# A nanobody against a Natrialbaceae colicin immunity domain

The target is a colicin immunity domain-containing protein from Natrialbaceae, possibly just one domain of it. The site combines helical surface with a neighbouring stretch of loops rich in acidic residues.

Target sequence: MTEQPVLSKYQEMIRGYLEGEISAPEFSLNYLQEFKGETMTMSDNTYDILQDLFRKADAYCEDPELREKTSDGIGEAELRKAAIDASNKLDRRLEEIE

Starting nanobody (VHH): QVQLVESGGGLVQAGGSLRLSCAASGYTSNIYAMGWFRQAPGKEREGVAAMKLFTGRTLYADSVKGRFTISRDKGKNTVYLQMDSLKPEDTATYYCAAYALTGRYGTESHWGQGTQVTVSS

Predicted complex (target, then binder):
Amino acid sequence: MTEQPVLSKYQEMIRGYLEGEISAPEFSLNYLQEFKGETMTMSDNTYDILQDLFRKADAYCEDPELREKTSDGIGEAELRKAAIDASNKLDRRLEEIE
Amino acid sequence: QVQLVESGGGLVQAGGSLRLSCAASGYTSNIYAMGWFRQAPGKEREGVAAMKLFTGRTLYADSVKGRFTISRDKGKNTVYLQMDSLKPEDTATYYCAAYALTGRYGTESHWGQGTQVTVSS
Repeated sequence: MTEQPVLSKYQEMIRGYLEGEISAPEFSLNYLQEFKGETMTMSDNTYDILQDLFRKADAYCEDPELREKTSDGIGEAELRKAAIDASNKLDRRLEEIE
Repeated sequence: QVQLVESGGGLVQAGGSLRLSCAASGYTSNIYAMGWFRQAPGKEREGVAAMKLFTGRTLYADSVKGRFTISRDKGKNTVYLQMDSLKPEDTATYYCAAYALTGRYGTESHWGQGTQVTVSS
């Protein structure tokens, strides 16, 4: 069973965020819901990529007043960087599946 | 329309405990996070604790870690703040906040009227 469909699905979600089709709060919630409910099998490498982004999306805090007083929350700059990193890694995974 | 109702504030001696409640009612289906803020007279409002409602992930201000616990009722938009080992510097008006998606690009916050917590020496 190929993992190409699961790779493509998450690439589309990430692209929508990076291209401004959805906001950071909407992306973070949608991503958390999709990944936590994921039933498709995938390689360990793909799982690790998606889990790393899940951790960042889960830590994302939109409200700067709340984020300022916590050491655990991240802002949009860090979320965006994690999304770019995940997108690049997923692209490399897709290229490996020939 | 979202309404937030806080309760549970009061006067307590240092070292004591209080439990605050915040119930969200109205159009609540888009609420993705809830939290607590506080403001003492002459000071800026500061975040205290928050919860991502889907995952249950919690965030705490460093000043309250280990003493305060945010929790929720299962399946409801009610959050609690258990405050243990209270100190006089915890004296403030405590506000509940809820964060909602309003569409593809929009978010908004909703705030309660606040409940007073006073910790005496």

All structures are modelled, and all effects on binding are computed from them, not measured. Numbering is sequential along each chain, not by an antibody scheme. Each trial modifies the template, the best design so far.

At the start, the binder's CDR2 lies around target Asp58 and reaches the helix bearing Leu29 to Lys36. CDR1 and CDR3 both meet target Glu62, while framework residues engage the target from Glu65 to Asp72.

## CDR2 beside target Asp58

Trial 1, F54L+R57W, is predicted to bind more tightly and becomes the template. In CDR2, Leu54 keeps the phenylalanine's contacts with target Leu32, Gln33 and Lys36 but gives up Leu29, which binder Leu101 picks up. Binder Trp57 loses the arginine's salt bridge to target Asp58, yet covers Asp58 and Ala59 and extends to Asp72. Broader packing may repay the lost charge pair, though either replacement could account for the gain.

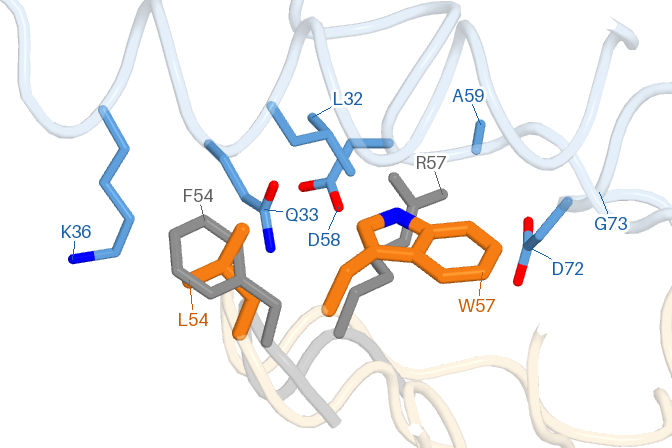
F54L+R57W near target Leu32, Gln33, Lys36, Asp58 and Asp72, with old side chains gray, new ones orange and target residues blue. Only one of the repeated predictions is pictured each time, with dashes for its possible hydrogen bonds; only those that persist from model to model count as bonds in the text.

In trial 2, W57Y+T102S, predicted affinity rises, and both replacements carry forward. The smaller Tyr57 ring stays on target Asp58 and Ala59 but leaves Asp72. Position 102 in CDR3 makes no lasting contact either way. Binder Gly47 gains a backbone hydrogen bond with target Glu65, and binder Leu59 reaches target Gly73, so the benefit may lie in how the whole nanobody settles.

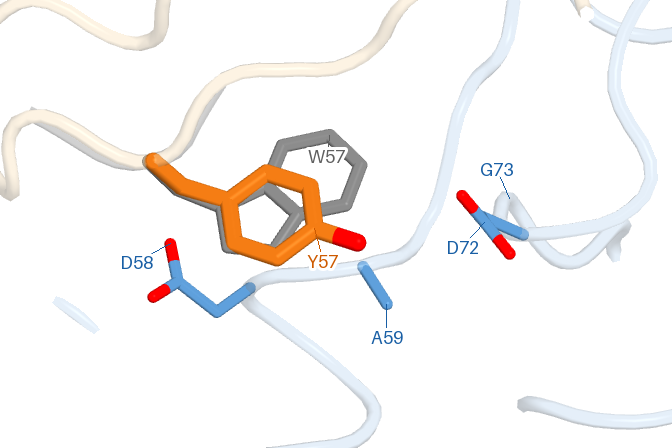
W57Y beside target Asp58, Ala59, Asp72 and Gly73.

Trial 3, Y57H+L101F, scores far below the template. Binder His57 hydrogen-bonds to target Asp58 but no longer covers Ala59. In CDR3, Phe101 adds target Pro25 to the leucine's contacts with Glu26 and Leu29. Reduced cover at 57 or excess bulk at 101 may outweigh the new interactions.

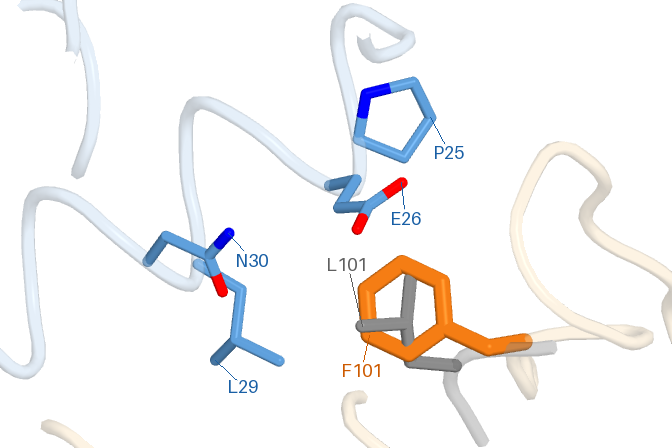
L101F beside target Pro25, Glu26, Leu29 and Asn30.

Trial 4, Y57F+Y105L, leaves predicted affinity about the same, and the template stands. Binder Phe57 covers the same residues as tyrosine, suggesting that the hydroxyl matters little. In CDR3, Leu105 loses the tyrosine's hydrogen bond to the backbone of target Glu21 and rests on Ile22 and Ser23. That bond also seems dispensable, unless the two effects cancel.

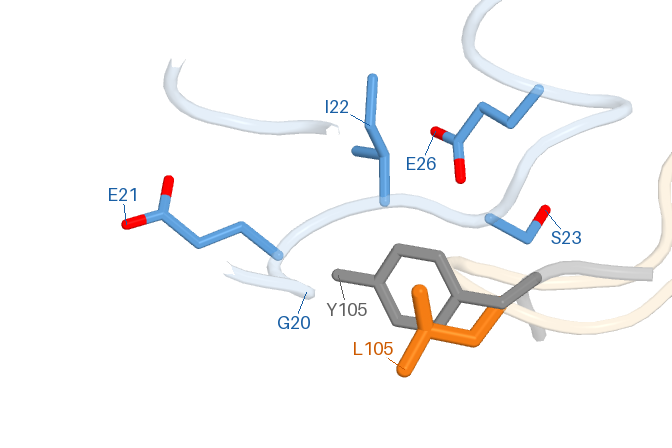
Y105L beside target Glu21, Ile22, Ser23 and Glu26.

## Across the target's helices and loops

With trial 5, K52M+L59H, predicted affinity falls sharply. The variant cannot be placed reliably, so only the old contacts offer clues. In CDR2, Lys52 donates hydrogen bonds to the backbone of target Ala57, Asp58 and Tyr60, which a methionine side chain cannot do. Binder Leu59 nestles among target Cys61, Leu66, Thr70, Asp72 and Gly73, where a polar ring may fit poorly.

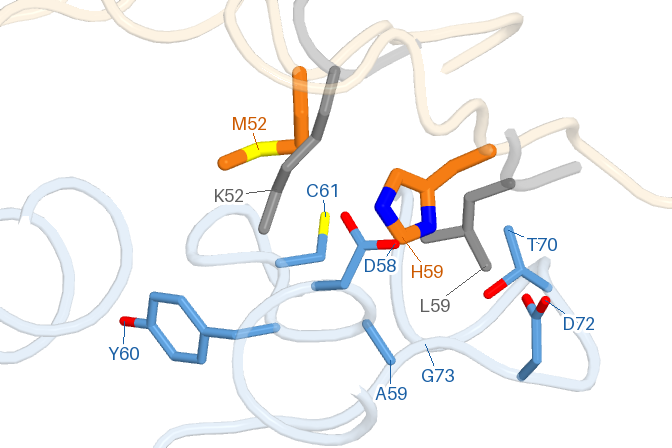
K52M+L59H with target Asp58, Tyr60, Cys61, Thr70 and Asp72.

Trial 6, Y32F+L54H, underperforms by a wide margin in silico. In CDR1, Phe32 still touches target Leu29 but lacks the hydroxyl that bonded to Glu62. Binder His54 forms hydrogen bonds with target Gln33 and Lys36 while leaving Leu32. The salt bridge from binder Glu46 to target Lys69 also disappears. Any of these losses could contribute.

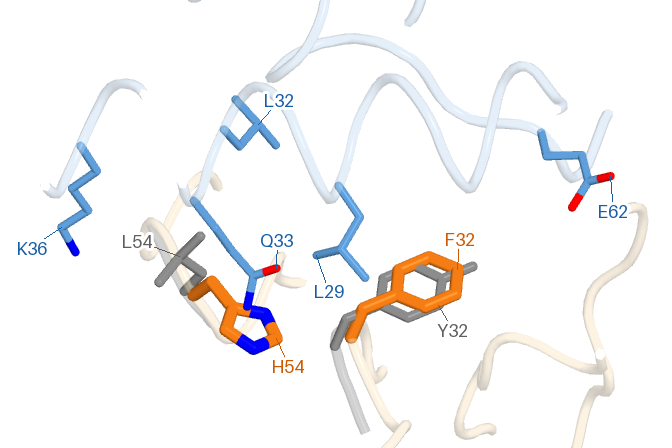
Y32F+L54H with target Leu29, Leu32, Gln33, Lys36 and Glu62.

Trial 7, A50G+L54A, is predicted to bind much more weakly. CDR2 position 50 only grazes target Leu66, before and after. Binder Ala54 makes a backbone hydrogen bond to target Lys36 but loses the leucine's packing along that helix. The shortened side chain is a plausible cause, although glycine could also loosen CDR2.

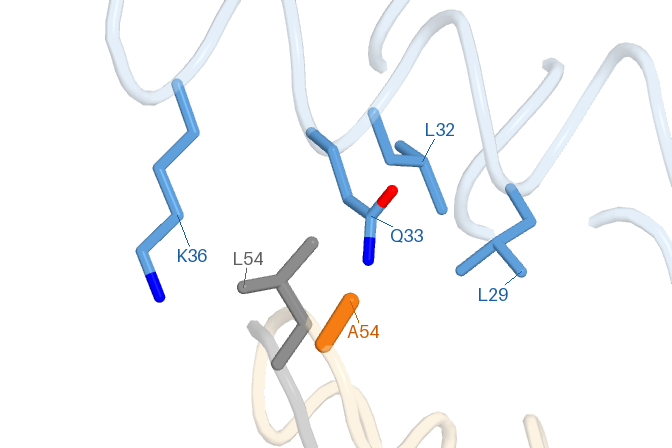
L54A facing target Leu29, Leu32, Gln33 and Lys36.

Trial 8, A50S+G106I, scores about level with the template and is not kept. Binder Ser50 brushes target Leu66 as lightly as alanine does, and neither residue at CDR3 position 106 holds a steady contact. Both positions appear peripheral.

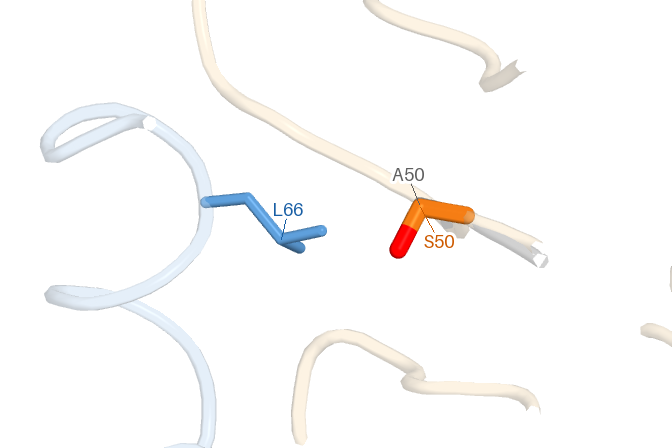
A50S near target Leu66.

In trial 9, Y57E alone, predicted affinity falls. Binder Glu57 loses the ring's contact with target Ala59 and brings a negative charge close to Asp58. Repulsion and reduced packing are the likely reasons.

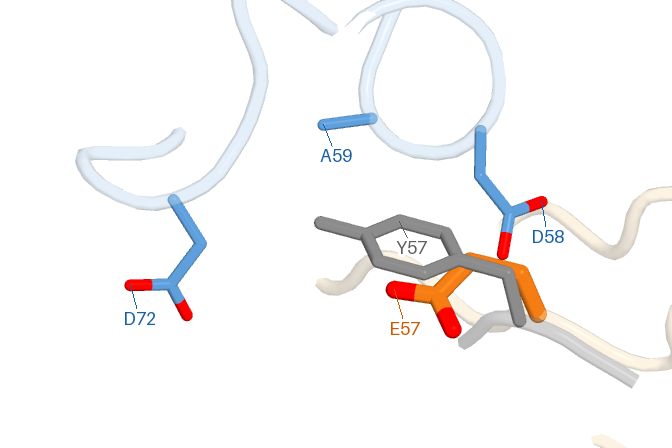
Y57E beside target Asp58, Ala59 and Asp72.

Trial 10, K52R+Y105L, scores below the template. Binder Arg52 retains the lysine's backbone partners, adds a hydrogen bond to target Ser28 and touches Leu32. However, binder Leu59 parts from target Leu66 and Thr70, and binder Gly47 loses its backbone bond. Binder Leu105 sits as it does in the neutral trial 4, so suspicion falls on the bulkier arginine, which may displace neighbouring contacts.

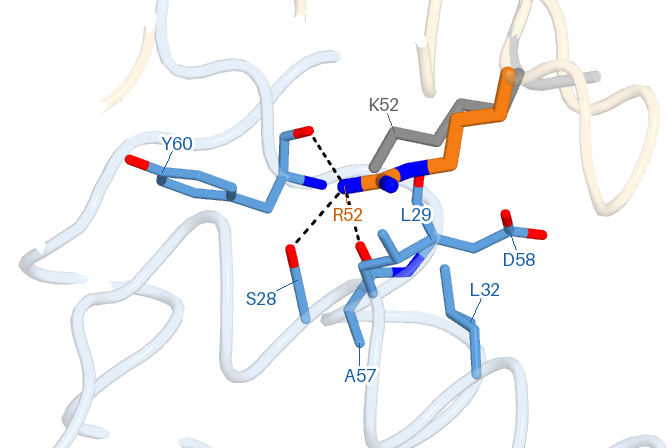
K52R among target Ser28, Leu32, Ala57, Asp58 and Tyr60.

## The helix bearing target Leu29

Trial 11, L101N, outperforms the template in silico and takes its place. In CDR3, Asn101 keeps contact with target Leu29 and releases Glu26. Binder Tyr32 now packs against its hydrogen-bond partner, target Glu62, while binder Tyr105 loses packing on target Glu21 and Ile22. A small amide may suit the edge of an acidic surface better than leucine, though the contacts do not settle the reason.

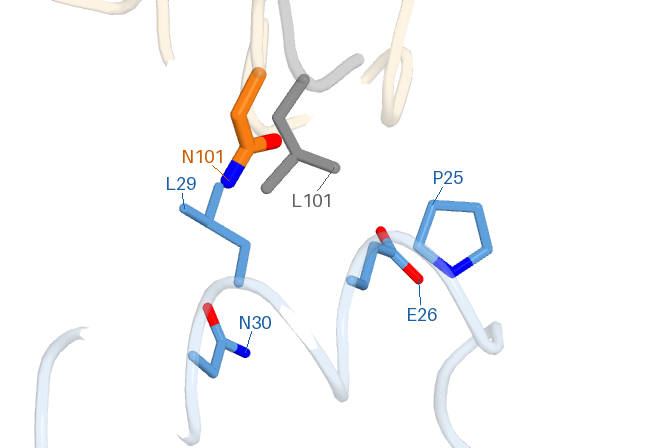
L101N beside target Pro25, Glu26, Leu29 and Asn30.

Trial 12, L54Q+N101W, is predicted to bind far more weakly, and no dependable arrangement of the complex emerges. Glutamine puts a polar group where binder Leu54 meets target Leu32, while tryptophan needs much more room than asparagine beside target Leu29. Either could disturb the fit against this helix.

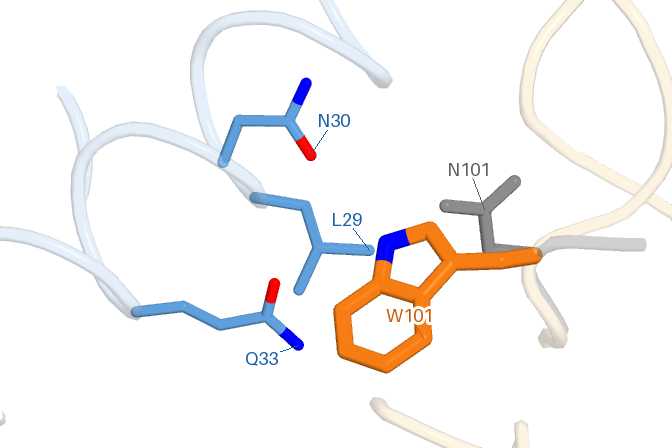
N101W in an overlay with target Leu29, Asn30 and Gln33.

## CDR2 positions 54, 55 and 59

For trial 13, T55D+L59V, predicted affinity drops steeply. In the template, binder Thr55 lies against target Phe54 and hydrogen-bonds to Asp58, which an aspartate would probably repel. Valine also shortens the reach of binder position 59. The nanobody docks differently, with its Asp55 on target Cys61 and its Val59 on target Leu29 and Asn30.

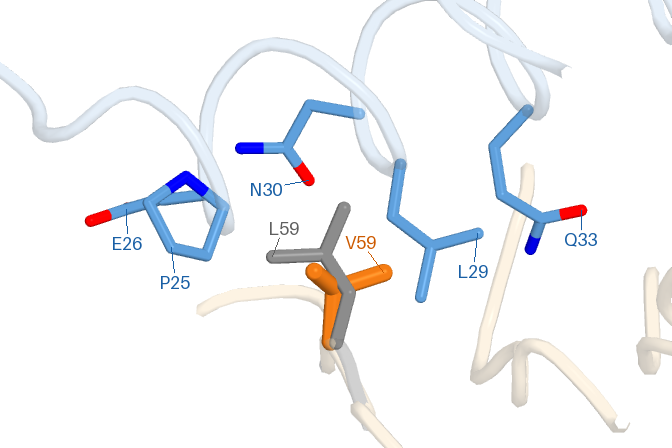
L59V in an overlay with target Pro25, Glu26, Leu29, Asn30 and Gln33.

Trial 14, L54P+L59I, scores far below the template. Both leucines pack against the target, whereas neither replacement keeps a stable contact, and binder Asp62 loses a hydrogen bond to target Ser71. Proline constrains the backbone and isoleucine branches closer to it than leucine does, so shape seems to matter as well as hydrophobicity.

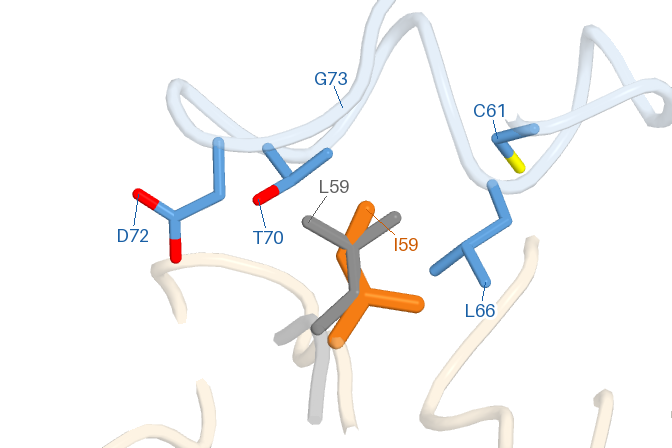
L59I with target Cys61, Leu66, Thr70, Asp72 and Gly73.

Trial 15, L54R+G106P, underperforms heavily in silico. The binding mode changes: binder Arg54 abandons the leucine's helical patch and merely skims target Thr70, while binder position 106 moves from grazing target Glu26 to grazing Glu38 and Thr39. A long charged side chain at 54, a stiffened CDR3, or both may be responsible.

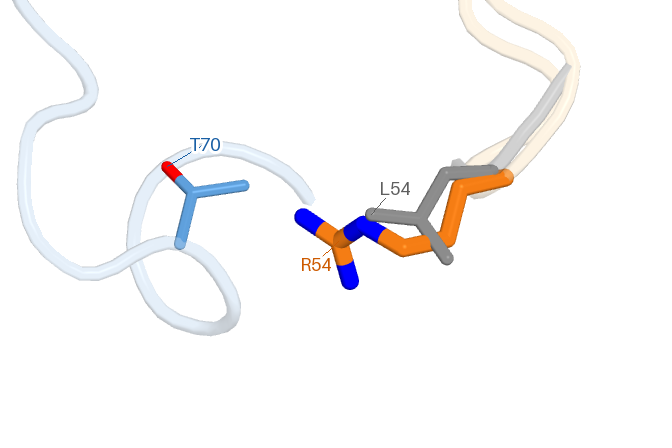
L54R in an overlay with target Thr70.

Trial 16, T55V+L59F, is predicted to bind much more weakly. Its placement is too uncertain to read contacts from. Valine resembles binder Thr55 in shape but has no hydroxyl to offer target Asp58, and phenylalanine may crowd the space that binder Leu59 fills.

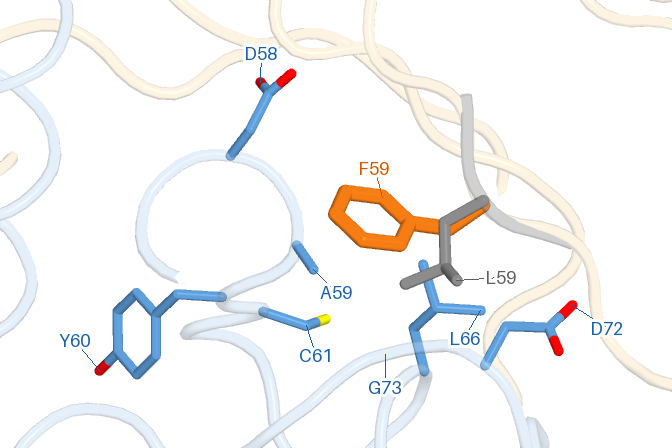
L59F in an overlay with target Cys61, Leu66, Asp72 and Gly73.

## The whole interface

The best design comes from trial 11. It carries F54L+R57Y+L101N+T102S, has a confidently modelled interface, and is predicted to bind far more tightly than the start.

Final sequence: QVQLVESGGGLVQAGGSLRLSCAASGYTSNIYAMGWFRQAPGKEREGVAAMKLLTGYTLYADSVKGRFTISRDKGKNTVYLQMDSLKPEDTATYYCAAYANSGRYGTESHWGQGTQVTVSS

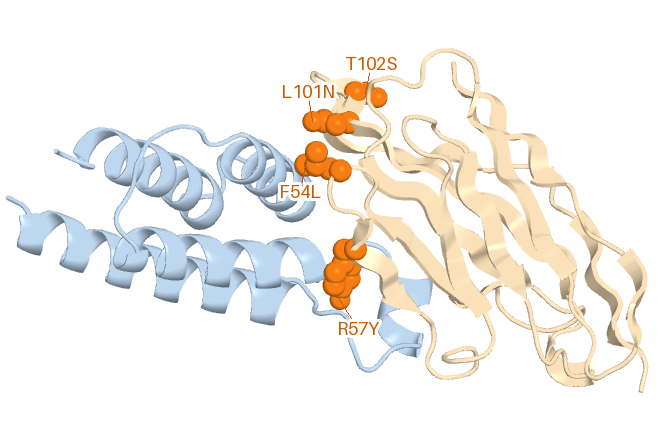
The final complex, with the target pale blue, the binder pale orange and side chains that differ from the start as orange spheres.

The predictions favor a binder built around CDR2. They prefer lysine at 52 for the target's backbone carbonyls, leucine at 54 against the helix, threonine at 55 bonded to target Asp58, tyrosine or phenylalanine at 57, and leucine at 59 between target Cys61 and Gly73. In CDR3, they favor asparagine over leucine at 101. The best model also retains binder Tyr32's hydrogen bond to target Glu62 and framework salt bridges to target Glu65, Lys69 and Asp72.

The predictions disfavor negative charge beside target Asp58. They also count against variants that alter the binder's Lys52, remove the hydroxyls at 32 or 55, reshape the leucines at 54 and 59, or put large rings at 101. Those warnings rest on paired replacements, so each position's share remains uncertain.